The surface this binder covers is a compact patch of two helical stretches and the loops beside them. It mixes small alanines, a few greasy side chains, exposed backbone and several acidic residues. It belongs to a RelE/ParE family toxin of a type II toxin-antitoxin system, from an unclassified Brevundimonas. The binder is a nanobody, a single antibody domain that reaches out with three loops, CDR1, CDR2 and CDR3. Structures and outcomes alike are computed here; nobody has measured them.

Target sequence: MEIASIRHKALRQFAETGRSKGLPAALVGRLTNILAYIDAIATEDELLFPPNFGAHRLTGDRAGVWSLVLTRNWRLTFRVTPDLEIEDMDLEDYH
Starting binder sequence: DVQLVESGGGLVNPGGSLRLSCAASGRPYFLRSRGWFRQAPGKEREFVVAISFTGSTYDAVSLEGRFTISRDNAKNTVYLQINSLRPEDTAVYYCASSRTSLNLDFSDPSQYRYWGQGTLVTVSS

Structure prediction before any mutation:
Amino acid sequence: MEIASIRHKALRQFAETGRSKGLPAALVGRLTNILAYIDAIATEDELLFPPNFGAHRLTGDRAGVWSLVLTRNWRLTFRVTPDLEIEDMDLEDYH
Amino acid sequence: DVQLVESGGGLVNPGGSLRLSCAASGRPYFLRSRGWFRQAPGKEREFVVAISFTGSTYDAVSLEGRFTISRDNAKNTVYLQINSLRPEDTAVYYCASSRTSLNLDFSDPSQYRYWGQGTLVTVSS
């Protein structure tokens, strides 16, 4: 699925160039793997296949937002459009 | 979308060297493979060399290692170093970016989504 927009500035720079400045060093390897997987899949349901991603949809005011586990304290969040594009990708700190 | 722009083509003597550049603009994605192809007059487009997002390189065996790809992710640019130039290397050289982070056959043009306009390399005879 194509990544159409990224909210987080340092994550956007990483996805475009591979420069990891402004990202926690512990996230870089996992972000690389998750971003490569998302780029390679064709359907929304494929987000659920890797058991270690902890992928689920949020509820309430954030209904329809996907959340993937990066570490204990960090999440990758985004929406999937009807055209199967990834929008509003962001890094969330749960400290 | 990604735009690819080649540069550095020109007229060179046999035995010489040339370095081509391919800059990506728009929304490049570093988790893509980049490749070089060429097309001589009256021939089909031919694979030259590619580099994966991990930095692994793949080259056409028939070109005898005279073609080297490198990438600078900070500039979203790939380079093609051409050494020991021969008249049969005369062609339009195209850079390309893969469709996905997975590329099963780097020599297959259908594996590439974005293409540059090409840059002409002419080797005098």

Residue numbers simply count along each chain, not by an antibody scheme. In the starting design, CDR1 supplies much of the modelled interface: Arg27, Tyr29, Phe30, Leu31 and Arg32 all touch the target. CDR3 adds Thr100, Ser101 and Arg113. Each variant below changes the running best, which at the outset is this starting design.

Take Leu31→Gln, in CDR1. Leu31 rests against target Leu35 and Ala36, a greasy spot on a helix. The Leu31→Gln variant's affinity probably sinks below the running best, so Leu31 stays. The model cannot place Gln31 with confidence, so its contacts cannot be read. A likely reason is that a polar side chain suits this greasy spot poorly.

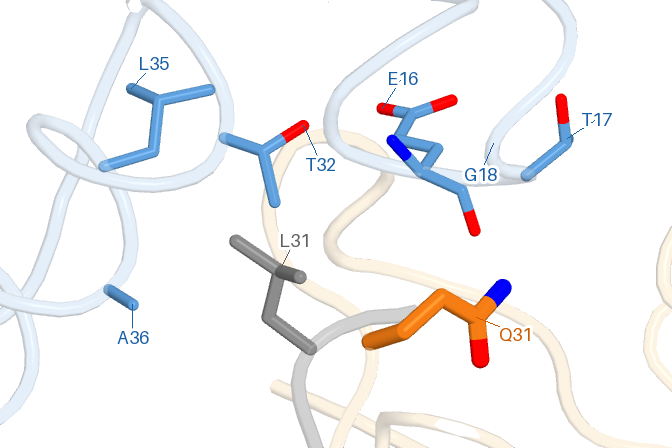
Close-up of Leu31→Gln, with the old side chain gray, the new one orange and target residues, including Leu35 and Ala36, blue. Only one of the repeated predictions is pictured each time, with dashes for its possible hydrogen bonds; only those that persist from model to model count as bonds in the text.

The next variant pairs Tyr29→Leu with Phe30→Asn, neighbors in CDR1. Tyr29 lies against target Ile3, Ala15 and Asp39, and its side chain hydrogen-bonds to the backbone of target Leu35. Phe30 covers target Phe14, Ala15, Thr17 and Gly18, while its backbone pairs with that of target Ala15. For the binder in complex with the target, this variant is predicted to be an affinity-reducing change, and neither substitution is kept. The new pose is too uncertain to interpret. Losing two aromatic rings at once may be the trouble, but the pair cannot tell us which loss matters more.

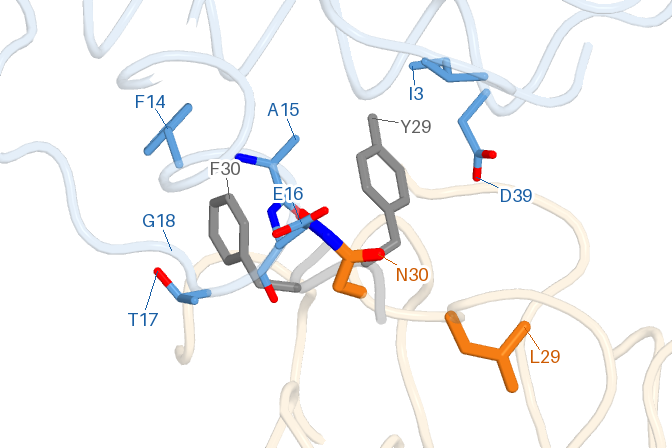
Close-up of Tyr29→Leu and Phe30→Asn, with target Ile3, Phe14, Ala15 and Asp39 among the residues drawn.

Now three substitutions together: Tyr29→Leu, Phe30→Lys and, in CDR3, Ser101→Ala. The two aromatics have the contacts just described. Ser101 sits against target Ala36 and hydrogen-bonds to target Asp39 through both its backbone and its side chain. In this variant, recognition of the target is predicted to be poorer than in the running best, which stays unchanged. Again no trustworthy placement emerges. The variant gives up both aromatic rings and the serine hydroxyl, a plausible but undivided explanation.

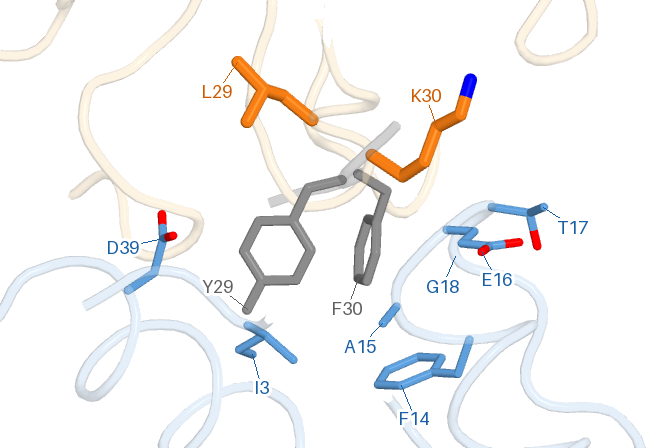
Close-up of Phe30→Lys and Tyr29→Leu, with target Ile3, Phe14, Ala15 and Asp39 among the residues drawn.

The next variant keeps Tyr29 and combines Phe30→Lys, Ser101→Ala and Arg113→Lys. Arg113, in CDR3, forms a salt bridge with target Glu2; Phe30 and Ser101 have the roles already given. For this triple variant, binding to the target is predicted to be lower, and the running best holds. The model gives no dependable position for any of the new residues. The loss of the ring at 30 and the hydroxyl at 101 may both contribute. Lysine at 113 at least preserves the positive charge, but the trial cannot clear or blame it.

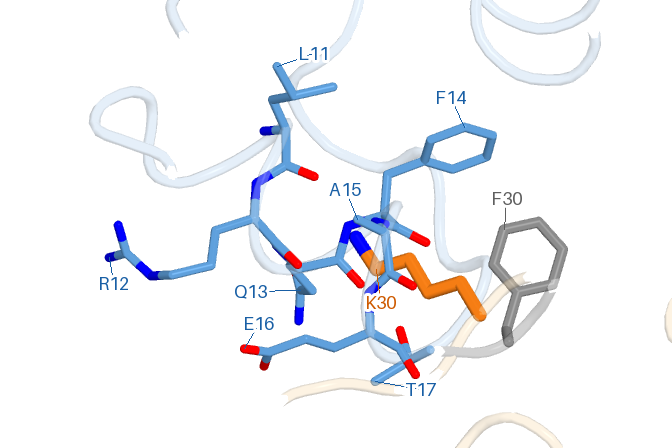
Close-up of Phe30→Lys, laid onto the earlier design's pose, with target Phe14, Ala15, Glu16 and Thr17 among the residues drawn.

Consider Tyr29→Phe with Pro109→Glu. Tyr29 has the contacts described above, including its hydrogen bond to the backbone of target Leu35; Pro109, in CDR3, has no lasting contact with the target. The affinity of this variant probably rises above the running best, so both substitutions are carried forward. Phe29 keeps its place against target Ile3, Ala15 and Asp39 and now also rests on Leu35. Glu109 still makes no lasting contact, while the backbone of binder Asp1 gains a hydrogen bond to target Glu2. Greasy contact with Leu35 may make up for the lost hydroxyl, though the gain belongs to the pair.

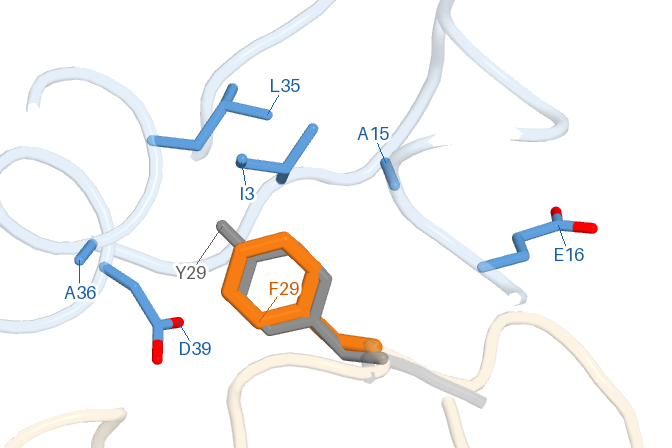
Close-up of Tyr29→Phe, with target Ile3, Ala15, Leu35 and Asp39 among the residues drawn.

Arg32→Asn tests a single position in CDR1. Arg32 forms a salt bridge with target Asp39. For the binder in complex with the target, Arg32→Asn is predicted to be an affinity-reducing change, and Arg32 remains. Asn32 has no lasting contact with the target, and Ser101 loses both of its hydrogen bonds to Asp39 as well. The natural inference is charge: asparagine is neutral and cannot replace the salt bridge.

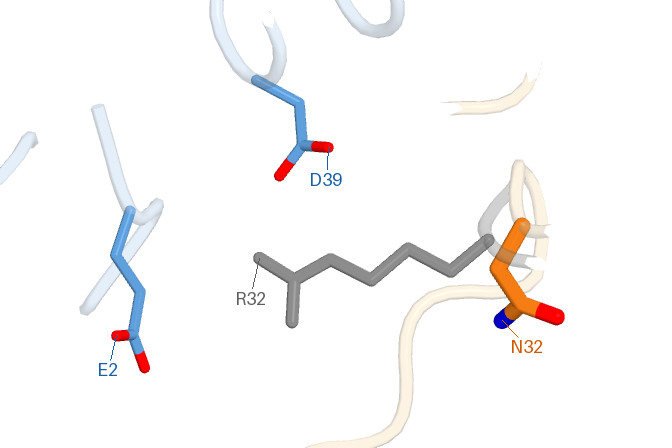
Close-up of Arg32→Asn, with target Glu2 and Asp39 drawn.

The next variant joins Arg27→Ile to Phe29→Val. In CDR1, Arg27 lies against target Ala4 and its side chain hydrogen-bonds to that residue's backbone; Phe29 lies against Ile3, Ala15, Leu35 and Asp39. In this variant, recognition of the target is predicted to be far poorer than in the running best, which is retained. No reliable contacts can be assigned to the new side chains. Isoleucine cannot make arginine's polar contacts, and valine is smaller than phenylalanine and has no ring; either change could be responsible.

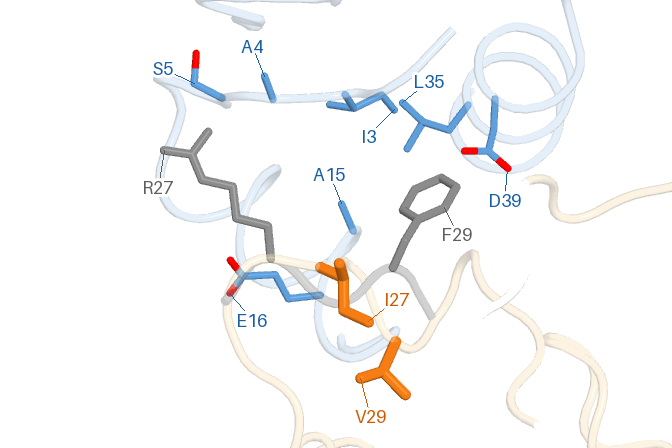
Close-up of Phe29→Val and Arg27→Ile, with target Ile3, Ala4, Ala15 and Leu35 among the residues drawn.

Phe30→Trp puts one aromatic in place of another in CDR1. Phe30 touches target Phe14, Ala15, Thr17 and Gly18, and its backbone pairs with that of Ala15. For Phe30→Trp, binding to the target is predicted to be higher, and Trp30 joins the running best. Trp30 keeps all of those contacts, extends to target Glu16 and Thr32, and adds a side-chain hydrogen bond to the backbone of Phe14. In CDR3, Thr100 gains contact with target Asp39 while Leu102 loses contact with Ala40. The larger ring system, with its polar NH group, probably explains the gain.

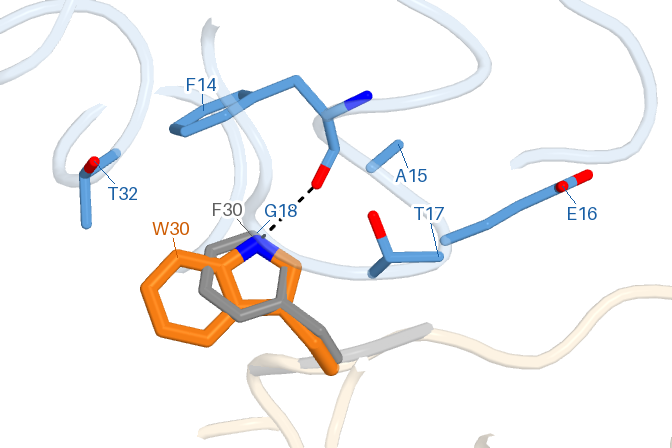
Close-up of Phe30→Trp, with target Phe14, Ala15, Glu16 and Thr32 among the residues drawn.

Next come Arg32→Ile, Arg99→Lys and Arg113→Ser together. Arg32 holds its salt bridge with target Asp39, Arg113 holds another with target Glu2, and Arg99, in CDR3, only grazes Asp39. The affinity of this variant probably sinks far below the running best, and all three arginines stay. Its pose is too unsure to supply new contacts. Two salt-bridging charges vanish at once, which is a reasonable suspect, but their shares cannot be separated.

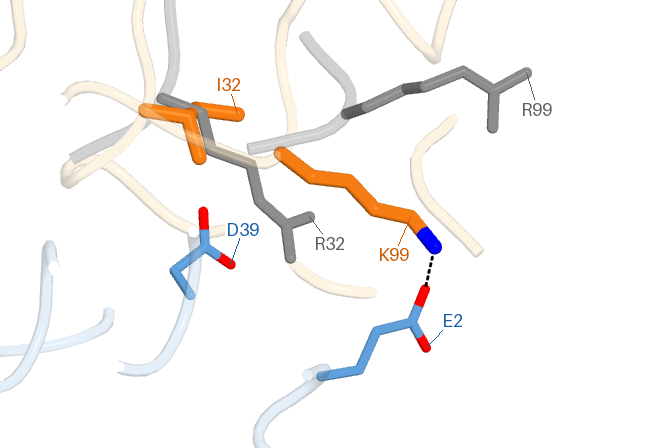
Close-up of Arg32→Ile and Arg99→Lys, with target Glu2 and Asp39 drawn.

Ser33→Ala changes a CDR1 residue with no lasting contact with the target. For the binder in complex with the target, this is predicted to be an affinity-enhancing change, and Ala33 is carried forward. Ala33 makes no lasting contact either. Elsewhere, Leu102 now rests against target Ala36 and Ala40, while Thr100 gives up Asp39 and binder Tyr114 loses a hydrogen bond to target Glu2. With gains and losses mixed, the contacts do not settle why the prediction improves.

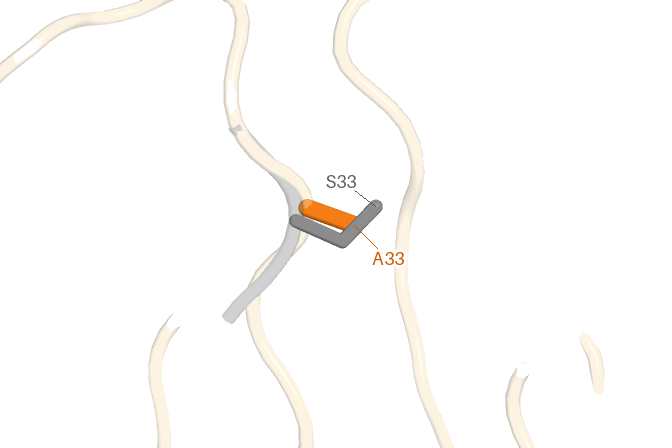
Close-up of Ser33→Ala, where no target residue is close enough to be drawn.

Another triple combines Pro28→Thr in CDR1 with Gln111→Asp and Arg113→Lys in CDR3. Pro28 only skims target Ala15 and Glu16, Gln111 has no lasting contact, and Arg113 forms its salt bridge with target Glu2. In this variant, recognition of the target is predicted to be improved over the running best, and all three substitutions are kept. The side chain of Thr28 hydrogen-bonds to the backbone of target Glu16, Lys113 preserves the salt bridge, and Arg27 gains one with Glu2. Asp111 still has no lasting contact. Threonine's hydroxyl offers polarity that proline's side chain lacks, but the improvement belongs to the set.

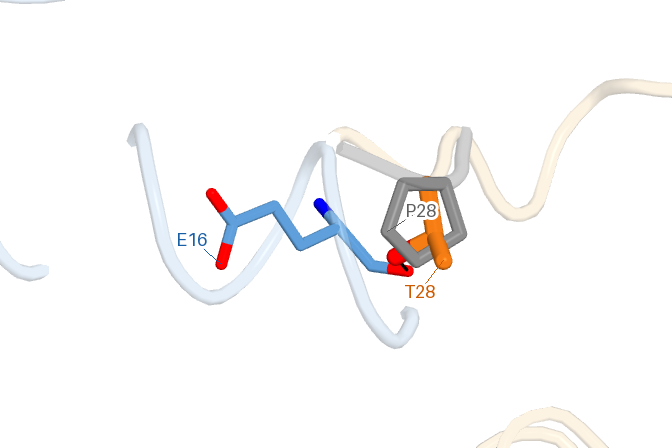
Close-up of Pro28→Thr, with target Glu16 drawn.

Phe53→Tyr moves to CDR2, where Phe53 rests against target Ala36. For Phe53→Tyr, binding to the target is predicted to be steady, so the running best keeps Phe53. Tyr53 still meets Ala36 and also touches target Thr32. Both residues supply an aromatic ring, which may be what matters here; the added contact brings no clear predicted benefit.

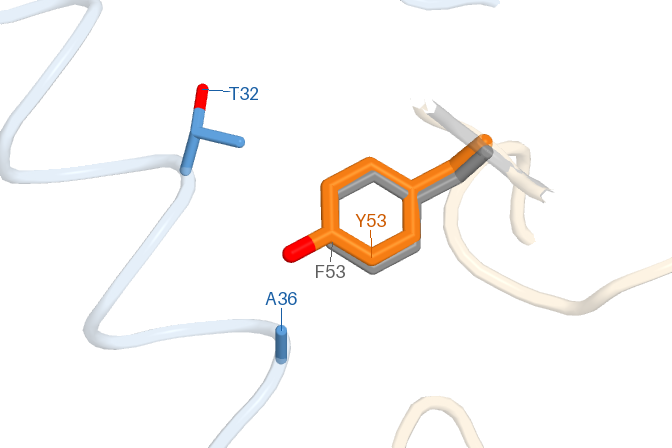
Close-up of Phe53→Tyr, with target Thr32 and Ala36 drawn.

Ser101→Lys returns to CDR3. Ser101 touches target Ala36 and Asp39, with backbone and side-chain hydrogen bonds to the aspartate. The Ser101→Lys variant's affinity probably sinks far below the running best, and Ser101 remains. Lys101 has no lasting contact with the target. Thr100 takes up contacts with Ala36 and Asp39, including a hydrogen bond to the latter, but Phe53 loses Ala36 and Leu102 loses both Ala36 and Ala40. Lysine's positive charge might seem suited to Asp39, so its much greater size is the likelier problem.

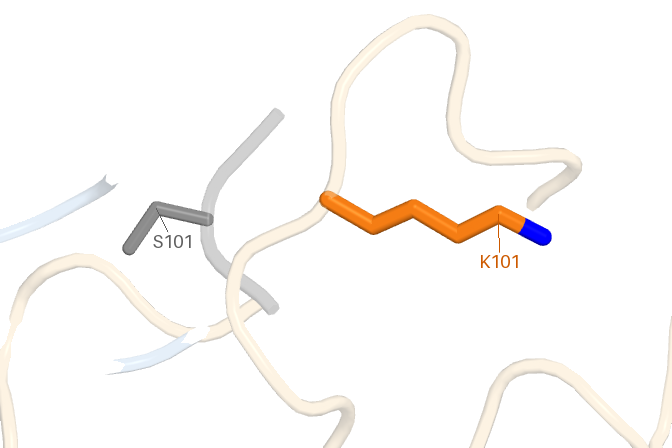
Close-up of Ser101→Lys, with the old binder laid onto the new pose and no target residue close enough to be drawn.

Ser101→Asn tests a smaller polar replacement at the same place, where serine has the contacts just listed. For the binder in complex with the target, Ser101→Asn is predicted to be a strongly affinity-reducing change, and serine stays. Asn101 merely brushes target Ala40. Leu31 gains contact with target Thr32, but Phe53 and Leu102 both lose Ala36. Asparagine is polar too, so polarity alone is evidently not enough; its extra bulk may be what this spot resists.

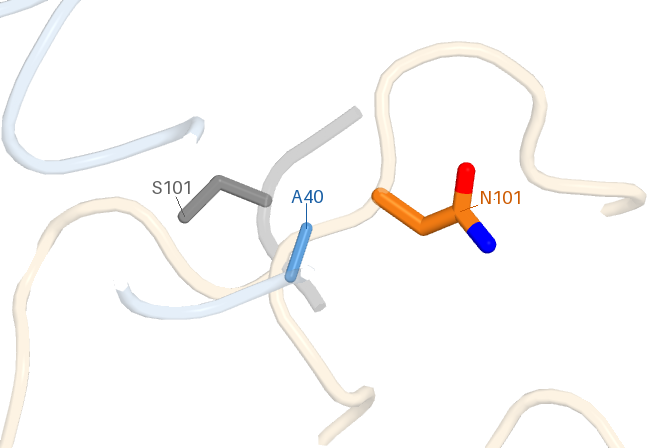
Close-up of Ser101→Asn, with the old binder laid onto the new pose and target Ala40 drawn.

Thr28→Gly isolates a CDR1 position. The side chain of Thr28 hydrogen-bonds to the backbone of target Glu16. In the Thr28→Gly variant, recognition of the target is predicted to be far poorer than in the running best, so Thr28 stays. Gly28 has only a faint touch on target Ala15 and Glu16, and neighboring Phe29 loses its contact with Leu35. Glycine has no side chain with which to make the hydrogen bond, a simple and likely part of the explanation.

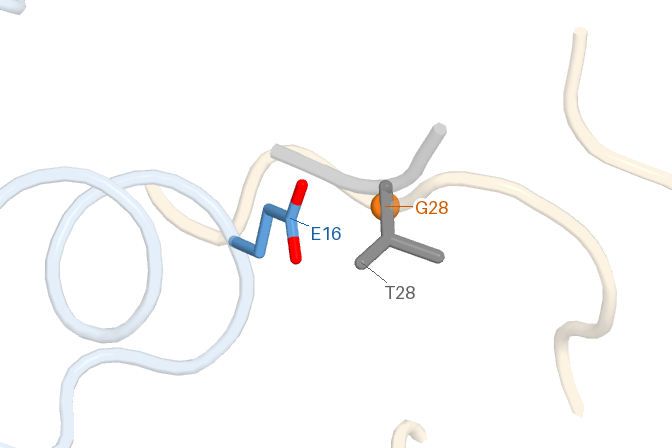
Close-up of Thr28→Gly, with target Glu16 drawn.

Leu104→Ile and Phe106→Tyr are tried together in CDR3. Neither original residue has lasting contact with the target. For this pair, binding to the target is predicted to be steady, and the running best is left as it was. Ile104 and Tyr106 also stay clear of lasting contact, although Arg27 loses its salt bridge with target Glu2. Both substitutions are conservative and away from the contacts, which fits the small effect.

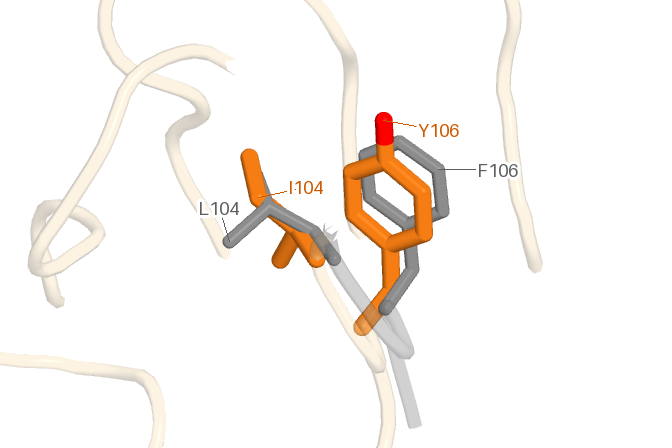
Close-up of Leu104→Ile and Phe106→Tyr, where no target residue is close enough to be drawn.

Thr28→Met, Phe29→Ile and Trp30→Phe alter three consecutive CDR1 residues. Thr28 bonds to the backbone of target Glu16, Phe29 covers Ile3, Ala15, Leu35 and Asp39, and Trp30 spans target residues from Phe14 to Gly18 and reaches Thr32. The affinity of this variant probably sinks far below the running best, and none of the three is kept. The model does not fix the new residues well enough to list contacts. The variant loses a hydroxyl, an aromatic ring and some aromatic bulk together, so the blame stays shared.

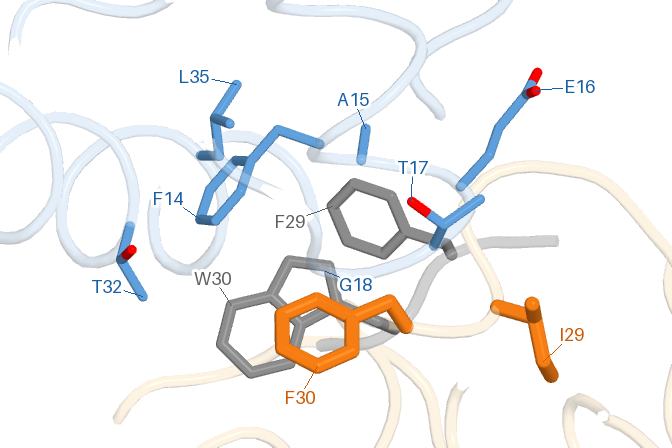
Close-up of Trp30→Phe and Phe29→Ile, with target Phe14, Ala15, Thr32 and Leu35 among the residues drawn.

Trp30→Gln changes the tryptophan alone. Trp30 has the broad contacts just described, plus hydrogen bonds to the target backbone at Phe14 and Ala15. For the binder in complex with the target, Trp30→Gln is predicted to be a strongly affinity-reducing change, and Trp30 is retained. Gln30 has no position firm enough to interpret. Glutamine is polar but lacks the large aromatic surface, the probable cause.

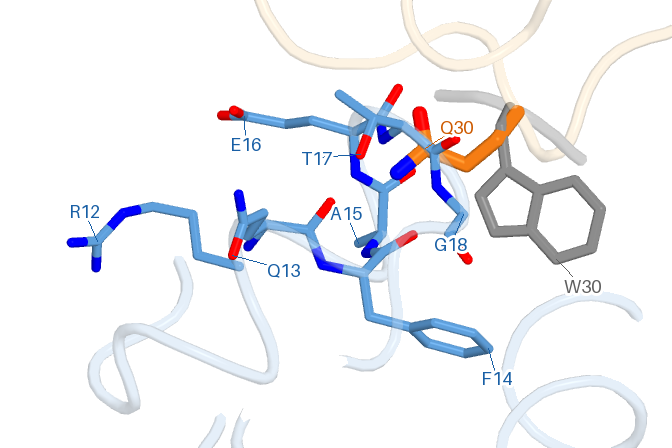
Close-up of Trp30→Gln, laid onto the earlier design's pose, with target Phe14, Ala15, Glu16 and Gly18 among the residues drawn.

The overall best is therefore the design that carries Pro28→Thr, Tyr29→Phe, Phe30→Trp, Ser33→Ala, Pro109→Glu, Gln111→Asp and Arg113→Lys. Its predicted binding is far better than that of the starting design.

Final binder sequence: DVQLVESGGGLVNPGGSLRLSCAASGRTFWLRARGWFRQAPGKEREFVVAISFTGSTYDAVSLEGRFTISRDNAKNTVYLQINSLRPEDTAVYYCASSRTSLNLDFSDESDYKYWGQGTLVTVSS

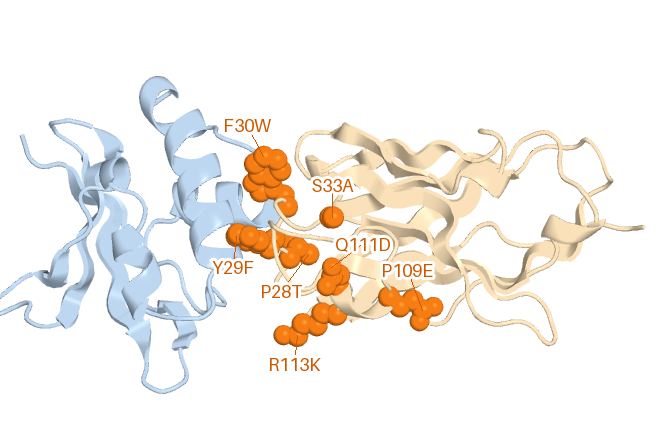
The whole final complex, target pale blue and binder pale orange, with side chains that differ from the start as orange spheres.

What does this target want from a binder? The predictions favor a CDR1 that fills the greasy patch with the right shapes. Position 30 wants a large aromatic, with tryptophan ahead of phenylalanine and glutamine a poor substitute. Position 29 appears to want an aromatic too, though its aliphatic replacements failed only in combinations, and phenylalanine's edge over tyrosine is not isolated. Leucine suits position 31 better than glutamine. Threonine at 28 is favored over glycine, in keeping with its hydrogen bond to the target backbone.

Charge matters at the acidic residues. Arginine at 32 is favored opposite target Asp39, and a positive residue at 113 can pair with Glu2, though the value of that second bridge is never tested alone. Arginine at 27 also looks useful, with the same caution. In CDR3, position 101 favors small, polar serine: lysine and asparagine both fare much worse, and alanine appears only in failing combinations. An aromatic at 53 is enough, whether phenylalanine or tyrosine. Alanine at 33 is preferred to serine for reasons the contacts leave open.

The things to avoid, then, are polar replacements for the greasy residues at 30 and 31, loss of the charge at 32, and extra bulk at 101.